# Reshaping a minibinder against a DUF4279 protein

The target is a DUF4279 domain-containing protein from Burkholderiaceae, and the sequence used here may be just one domain of it. The binding site spans a set of beta strands and the loops around them.

Target sequence: MTNHPLAYATFHVMGNAVVPMFWTEYFSLSPDTAIAKGEPFVTPSGRLAGPGRVGLWGSSSKRFIHSNDLTPHLRFLVQRLNLARVDLPQVVAEKEVKLRFFCYWNTRSGDRVTDIPQDIRTMMEALGGTIEIDEYRD

Starting minibinder, 73 residues: MRVKEFPFSADLSDEELLERARTLRDIFGDGVTIATRRDERSVTVVVIVDDGDEDFFSKLKLARAEHREDLKR

A model of the two together, with the target as the first chain:
């Protein structure tokens, strides 16, 4: 019964001012999660709920990268979204959003160690964003 | 705002997914937004809470403990 991933990452655009269609067009990529503040959204039961209390645009590596290490997941997202693009810091400031990598990490028995590539840390700092590691143990 | 993801086995039935979502909604209360992400290999429940929830971190501690127990199954 080990169908759970041991590692994956999700890139988030977060905040009250998130307009998911803008980010879908900007990244040329449909998100895995999209919520606009003030708009209905679909719940786990398939029913409409809302209005959304916050905004979120999210794109995950989970269905694409099968590595048990975080680095391949993060590299995939950086490349897929072209996060090194020079205009992104200005767009983030203009749209008043926050960027974040959410990282899921299972250390199993404590025998797995992960490290975030320094260039990705530096890139996220320059964007005013964060990297969060949500760590679990078996 | 605060966003947490809780991944589950792709083998979860719809009933089991709703049970996990109800548990998370009960823990976080009225201020929570619950969304899901499905693909052929996984299900993820996304929990989104406004910054104004004073009890967020104690609720998160309970949610993480519940998820940790779920991983043992």
């Amino acid at each position: 019964m080990t169908n759970h991933p041991l590692a994956y990452a999700t890139f988030h655009v977060m905040g009250n001012a998130v307009v998911p269609m803008f980010w879908t067009e900007y990244f040329s990529l449909s998100p895995d999660t999209a919520i606009a503040k003030g708009e209905p959204f679909v719940t786990p039961s398939g029913r409409l709920a809302g209005p959304g209390r916050v905004g979120l645009w999210g794109s995950s590596s989970k269905r694409f990268i099968h590595s048990n290490d975080l680095t391949p997941h993060l590299r995939f997202l950086v490349q897929r979204l072209n996060l090194a693009r020079v205009d992104l810091p200005q767009v983030v400031a203009e749209k008043e959003v926050k960027l974040r990598f959410f990282c899921y990490w299972n250390t199993r028995s404590g025998d797995r160690v992960t490290d975030i590539p320094q260039d990705i840390r530096t890139m996220m700092e320059a964007l005013g964003g964060t990297i969060e590691i949500d760590e679990y143990r078996d | 705002m605060r966003v947490k993801e809780f991944p589950f086995s792709a083998d979860l039935s719809d009933e089991e997914l709703l049970e996990r979502a109800r548990t998370l909604r009960d823990i976080f209360g009225d201020g929570v937004t619950i969304a899901t992400r499905r693909d052929e290999r996984s299900v993820t429940v996304v929990v989104i809470v406004d910054d104004g929830d004073e009890d967020f971190f104690s609720k998160l501690k309970l949610a993480r403990a519940e998820h940790r127990e779920d991983l043992k199954r």

The target's strands offer aromatic and polar side chains (Y8, T10, H12, F102, Y104) along with hydrophobic M14 and L56. Charged residues include R47, R53, K62 and R63 in loops, and D134 near Y136 at the C-terminal end.

All structures and outcomes here are a computer model's predictions, and none is a laboratory measurement. Each variant is made from the template, meaning the best design so far, and compared with it. Replacements are always in the binder.

## D50E

What happens when an acidic loop residue grows by one carbon?

Result: D50E is expected to enhance affinity. Binder D50 forms a salt bridge with target R53. E50 keeps it and also rests against target R53 and V54, so the extra reach probably adds contact without sacrificing the charge pair. This variant becomes the template.

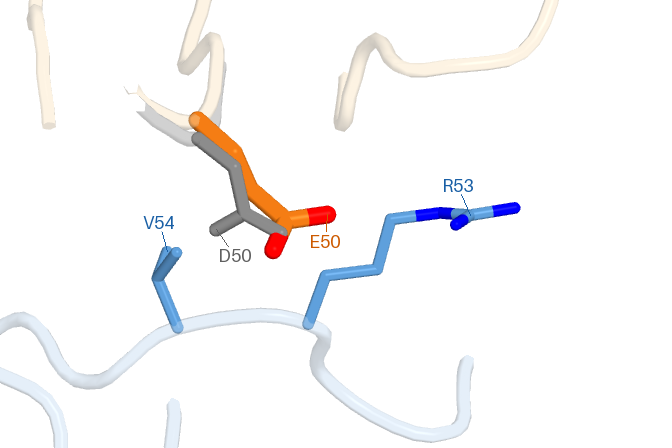
D50E, with the old side chain in gray, the new one in orange and target R53 and V54 in blue. These views use one predicted model apiece and draw its polar contacts as dashes; the discussion ignores those that don't recur across predictions.

## V3W/F8H/I34A/T36M

How do the first two strands take these replacements?

Result: A large predicted loss. In the template, V3 nestles against target H12, M14 and L56 and makes a backbone hydrogen bond to R100, while the other three residues only graze the target. The variant cannot be placed reliably. Tryptophan may be too bulky for valine's niche, though it is not tested alone.

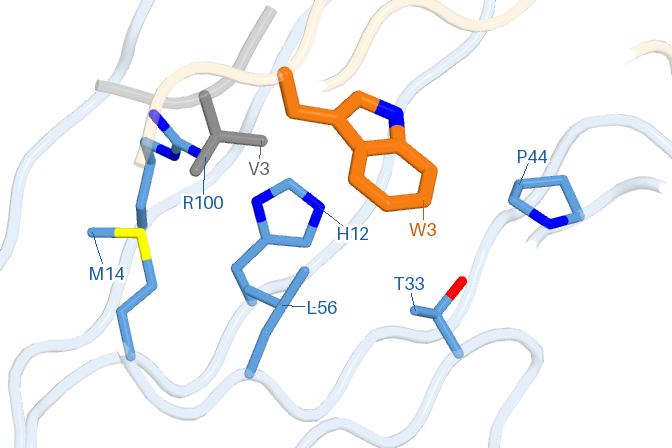
V3W with target H12, M14, T33, P44, L56 and R100.

## M1N/R38Q/E50H/L71M

What does a polar first residue do, alongside three scattered replacements?

Result: This variant is expected to be a much weaker binder. M1 lies against target M14, V54 and L56, whereas asparagine makes only a backbone hydrogen bond to target R100, a bond that binder V3 loses. H50 trades the salt bridge with target R53 for a hydrogen bond. M71 keeps leucine's partners, and position 38 has no steady contact either way. Losing the hydrophobic contacts and the charge pair could both matter.

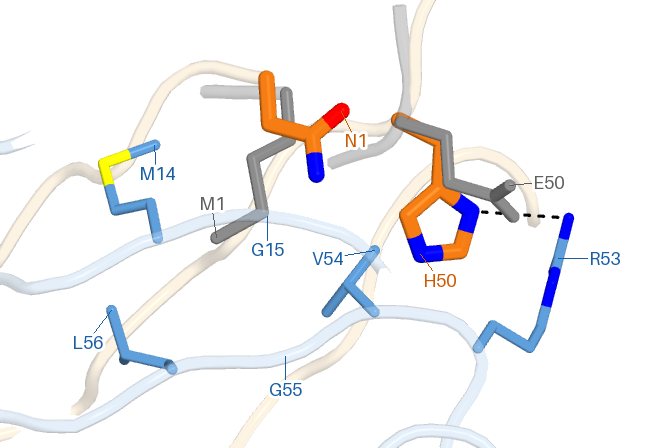
M1N and E50H near target M14, R53, V54 and L56.

## E5A

What if a glutamate in the first strand is trimmed to alanine?

Result: E5A is predicted to diminish binding sharply. Binder E5 hydrogen-bonds to target Y8, T10 and H12 and leans on F102. With alanine, no dependable binding position emerges. This lone replacement shows that the side chain matters to the prediction, probably because its carboxylate anchors a polar network that a methyl group cannot join.

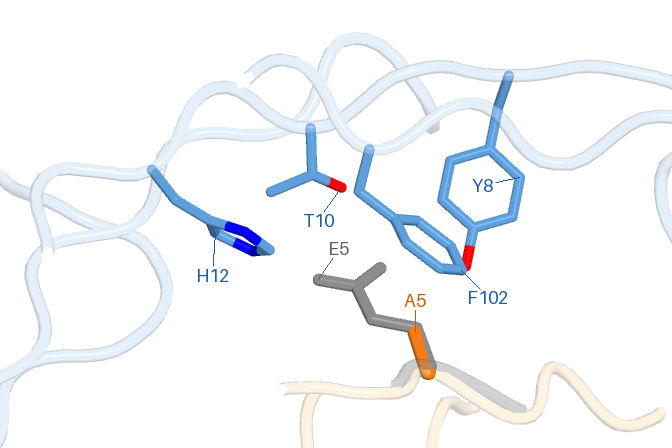
E5A, laid onto the template's pose, with target Y8, T10, H12 and F102.

## A10P

Does proline in a binder loop make a difference?

Result: Predicted affinity is essentially unchanged. A10 only brushes target N3, and P10 has no lasting contact, so there seems to be little at stake here. The template keeps alanine.

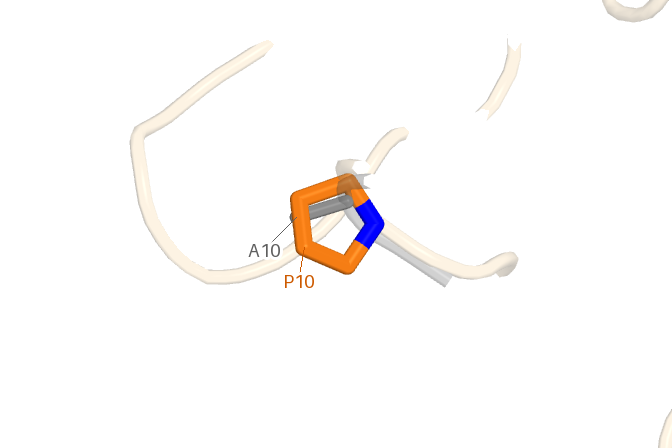
A10P, with no target residue close enough to draw.

## E5Y/D11E/I34L

How does an aromatic ring at position 5 fare, together with two conservative replacements?

Result: The combination is expected to reduce affinity greatly, and its placement on the target is uncertain. Binder D11 and I34 merely skim target N3 and F41, so suspicion falls on E5Y. Tyrosine, like alanine, probably cannot reproduce glutamate's hydrogen bonds, although the other replacements may contribute.

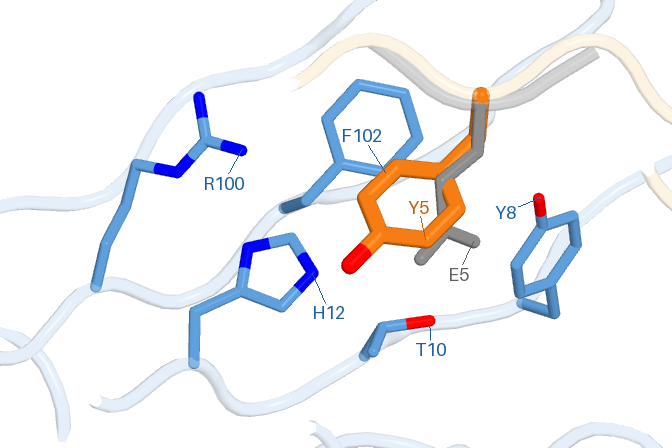
E5Y, laid onto the template's pose, with target Y8, T10, H12, R100 and F102.

## M1N/S9T/I48W/L71Y

What follows when M1N is joined by a threonine and two large aromatics?

Result: A steep predicted loss, with no trustworthy arrangement of the complex. In the template, M1 and I48 both contact target V54 and L56, L71 meets target H4 and Y136, and S9 is peripheral. Asparagine may uncover the hydrophobic patch while tryptophan crowds it, but the effects cannot be separated.

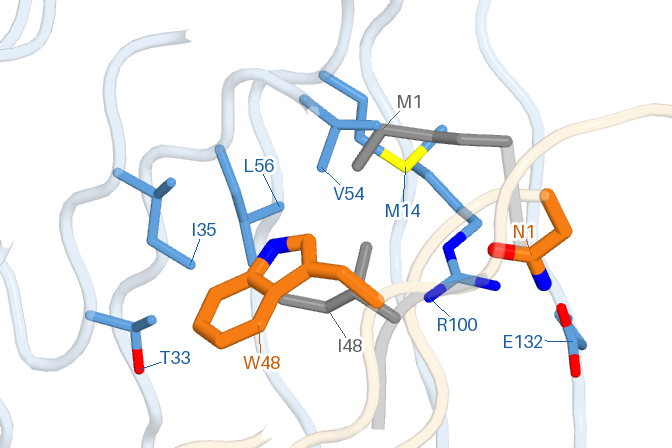
M1N and I48W, laid onto the template's pose, near target M14, I35, V54 and L56.

## M1A/F6W/A10L/D39E

What about a small first residue and larger side chains elsewhere?

Result: Binding is predicted to diminish greatly, and the variant's position is unresolved. Binder F6 and A10 hardly engage the target, while D39 contacts target R63. Alanine is probably too short to cover target M14, V54 and L56 as methionine does. That fits the losses with M1N, though none of these variants changes position 1 alone.

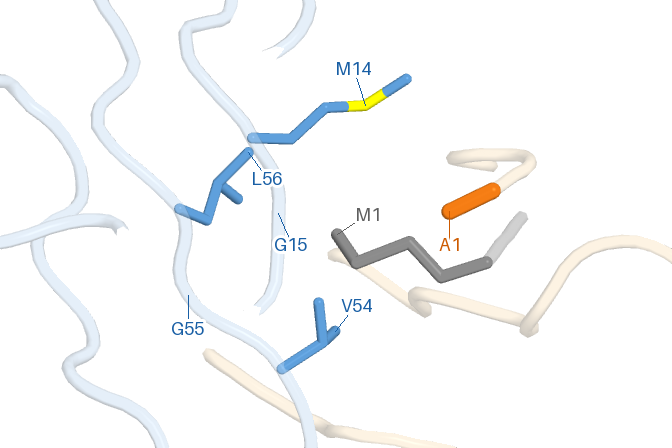
M1A with target M14, G15, V54, G55 and L56.

## K4V/L24F/R64K/K72R

What comes of removing one positive charge, exchanging two others and adding a phenylalanine?

Result: This variant is expected to be a stronger binder. Binder K4 forms a salt bridge with target E132 but also sits near the like charge of R100. V4 instead lies against target F102. K64 preserves arginine's links to target D134, Y136 and the E135 backbone. F24 has no steady contact, and R72 just reaches target D138. Elsewhere, binder R41 gains contact with target R63, and binder R37 loses a hydrogen bond to target T10.

Trading repulsion for hydrophobic contact at position 4 is a plausible explanation, but it is not isolated. All four replacements enter the template.

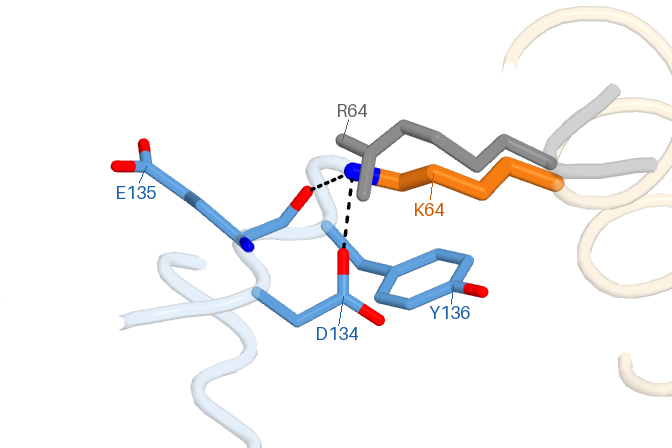
R64K with target D134, E135 and Y136.

## V32I

Does a slightly larger hydrophobic loop residue matter?

Result: Expected binding stays about level. Neither valine nor isoleucine makes steady contact with the target, which probably explains the indifference. V32 stays.

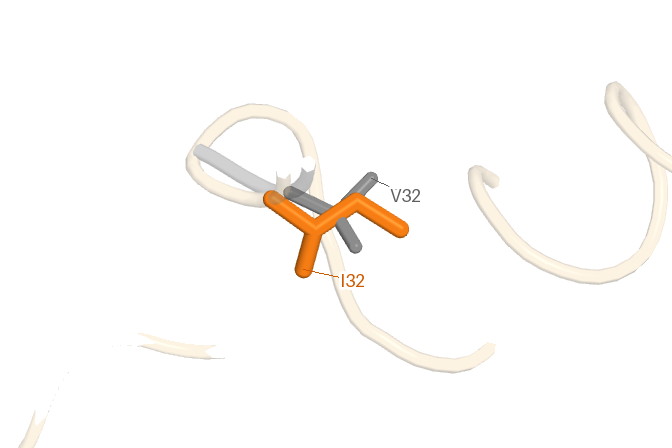
V32I, with no target residue near enough to show.

## V3Q/R41D/T44R/K64H

How does the interface respond to redistributed charge and polarity?

Result: Affinity is expected to drop steeply, and no reliable complex is modelled. Binder R41 normally hydrogen-bonds to target H66 and the backbone of K62 and I65, a role that short, negative aspartate is unlikely to fill. V3Q makes a hydrophobic contact residue polar, and K64H probably weakens the salt bridge to target D134. Binder T44 has only glancing contacts, but arginine there could repel target K62. Any of these may contribute.

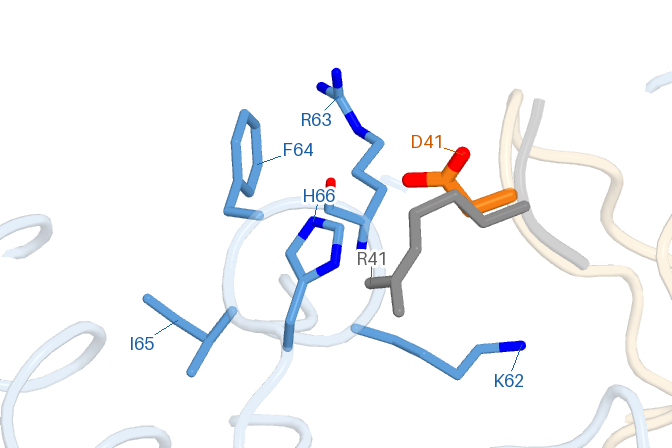
R41D, laid onto the template's pose, with target K62 through H66.

## P7M/S9L/G31D/R68G

What happens when three side chains grow and an arginine becomes glycine?

Result: A large predicted loss. M7 keeps proline's contacts with target Y8 and Y104 and adds P5 and K62. However, L9 gives up serine's hydrogen bonds to target N3 and H4, and G68 loses arginine's to the backbone of target R137 and D138. Position 31 stays marginal. Binder K64 and H67 also lose packing against target D134 and Y136, suggesting a looser hold on both ends of the target chain.

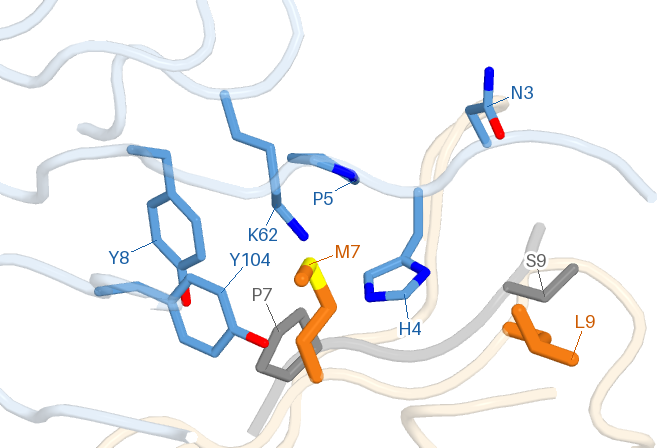
P7M and S9L with target N3, H4, P5, Y8, K62 and Y104.

## I48A

What does shrinking a hydrophobic residue in the third strand do?

Result: Little change in affinity is predicted. I48 contacts target L56, while A48 only grazes V54. Binder V3 picks up target M14, but binder R41 and E50 lose contact with target R63 and V54, respectively. Isoleucine's bulk appears dispensable, though the template is left as it is.

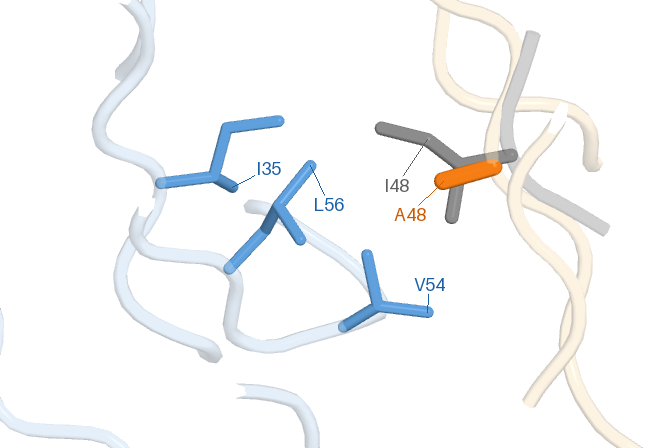
I48A with target I35, V54 and L56.

## L18E/R37T/I48A

And if the same alanine comes with replacements in the first helix and second strand?

Result: The trio is predicted to boost binding. L18 has no steady partner in the template, whereas E18 forms a salt bridge with target R47. T37 gives up arginine's contact with target D32 and hydrogen bond to S60, retaining only light touches, and A48 again skims target V54.

Since I48A alone is neutral, the gain probably involves L18E, R37T or both, with the new charge pair an appealing explanation. All three are carried forward.

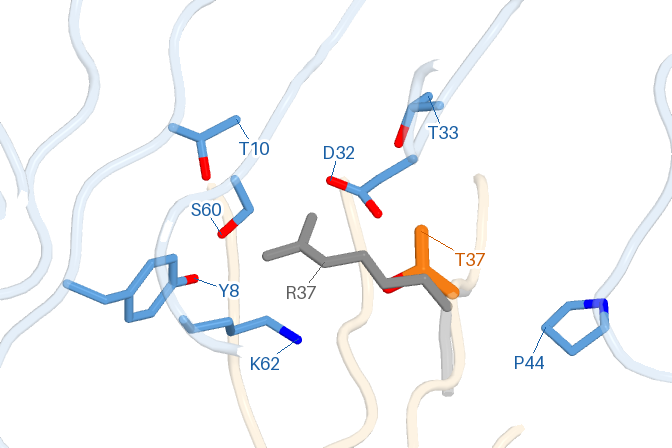
R37T near target D32, T33, P44, S60 and K62.

## R38E/S42N/E50P

What is the effect of a charge reversal, an amide and a loop proline?

Result: This is expected to be a far weaker binder. E38 touches target P44 just as arginine does. N42 still meets target K62 but lacks serine's hydrogen bond, and P50 keeps target V54 while losing the salt bridge to R53. The missing polar interactions may explain the loss, and proline could also strain the loop.

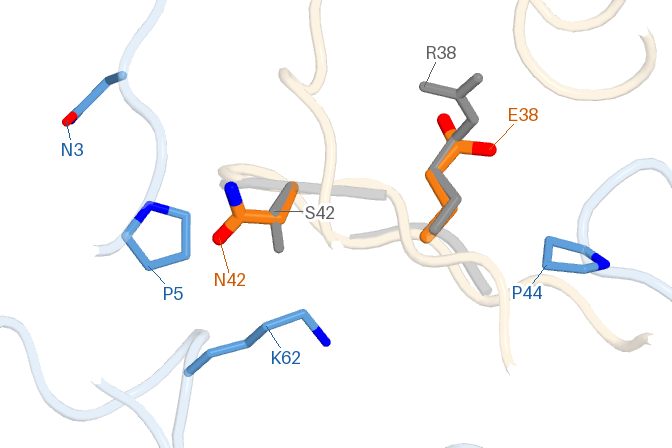
S42N and R38E with target N3, P5, P44 and K62.

## T36F/E50W/R68Y/L71E

How do three aromatics and a glutamate in the second helix fare?

Result: They are expected to reduce affinity. F36 adds target T43 to the existing P44 contact, and Y68 hydrogen-bonds to target D138 in place of the R137 backbone. E71 exchanges leucine's contact with target H4 for hydrogen bonds to H4, Y104 and N106. W50, however, loses target R53 and V54, which may outweigh those additions. The template is retained.

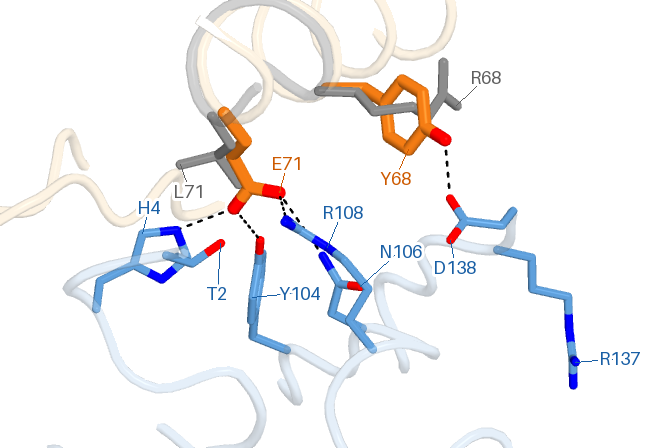
L71E and R68Y near target H4, Y104, N106, R137 and D138.

## The final design

The best design carries K4V/E18 in place of L18, together with L24F/R37T/I48A/D50E/R64K/K72R, and is expected to be a much stronger binder than the start. Its interface is modelled with confidence.

Final sequence: MRVVEFPFSADLSDEELEERARTFRDIFGDGVTIATTRDERSVTVVVAVEDGDEDFFSKLKLAKAEHREDLRR

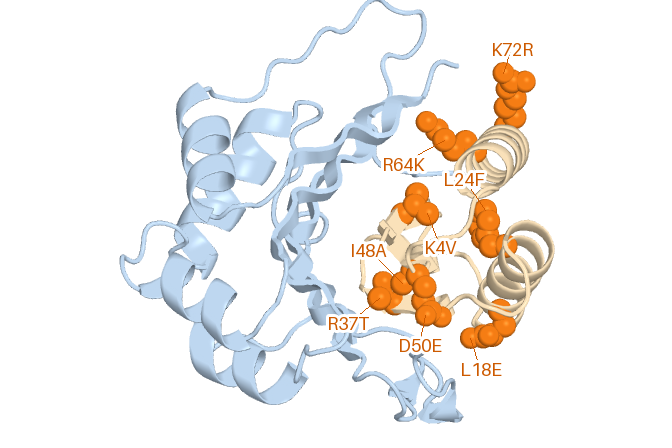
The final complex, with the target in pale blue, the binder in pale orange and side chains that differ from the start as orange spheres.

## What this target wants from a binder

The predictions favor a first strand with glutamate at position 5, hydrogen-bonded to target Y8, T10 and H12. This is the clearest requirement. Around it they favor hydrophobic residues: methionine at 1 and valine at 3 over the target's M14 and L56 patch, and valine at 4 against target F102.

They also favor complementary charges. Glutamate at 50 suits target R53 better than aspartate does. With support only from combined replacements, E18 pairs with target R47 and K64 with target D134. Binder R41 and S42 supply hydrogen bonds to the target's K62 loop, while H67 and R68 hold its C-terminal end.

Above all, the predictions argue against replacing E5. More tentatively, they disfavor small or polar residues at 1, bulky or polar ones at 3, an acid at 41 and loss of the negative charge at 50. Binder positions 10, 32 and 48 offer some freedom, accepting proline, isoleucine and alanine, respectively, with little predicted change.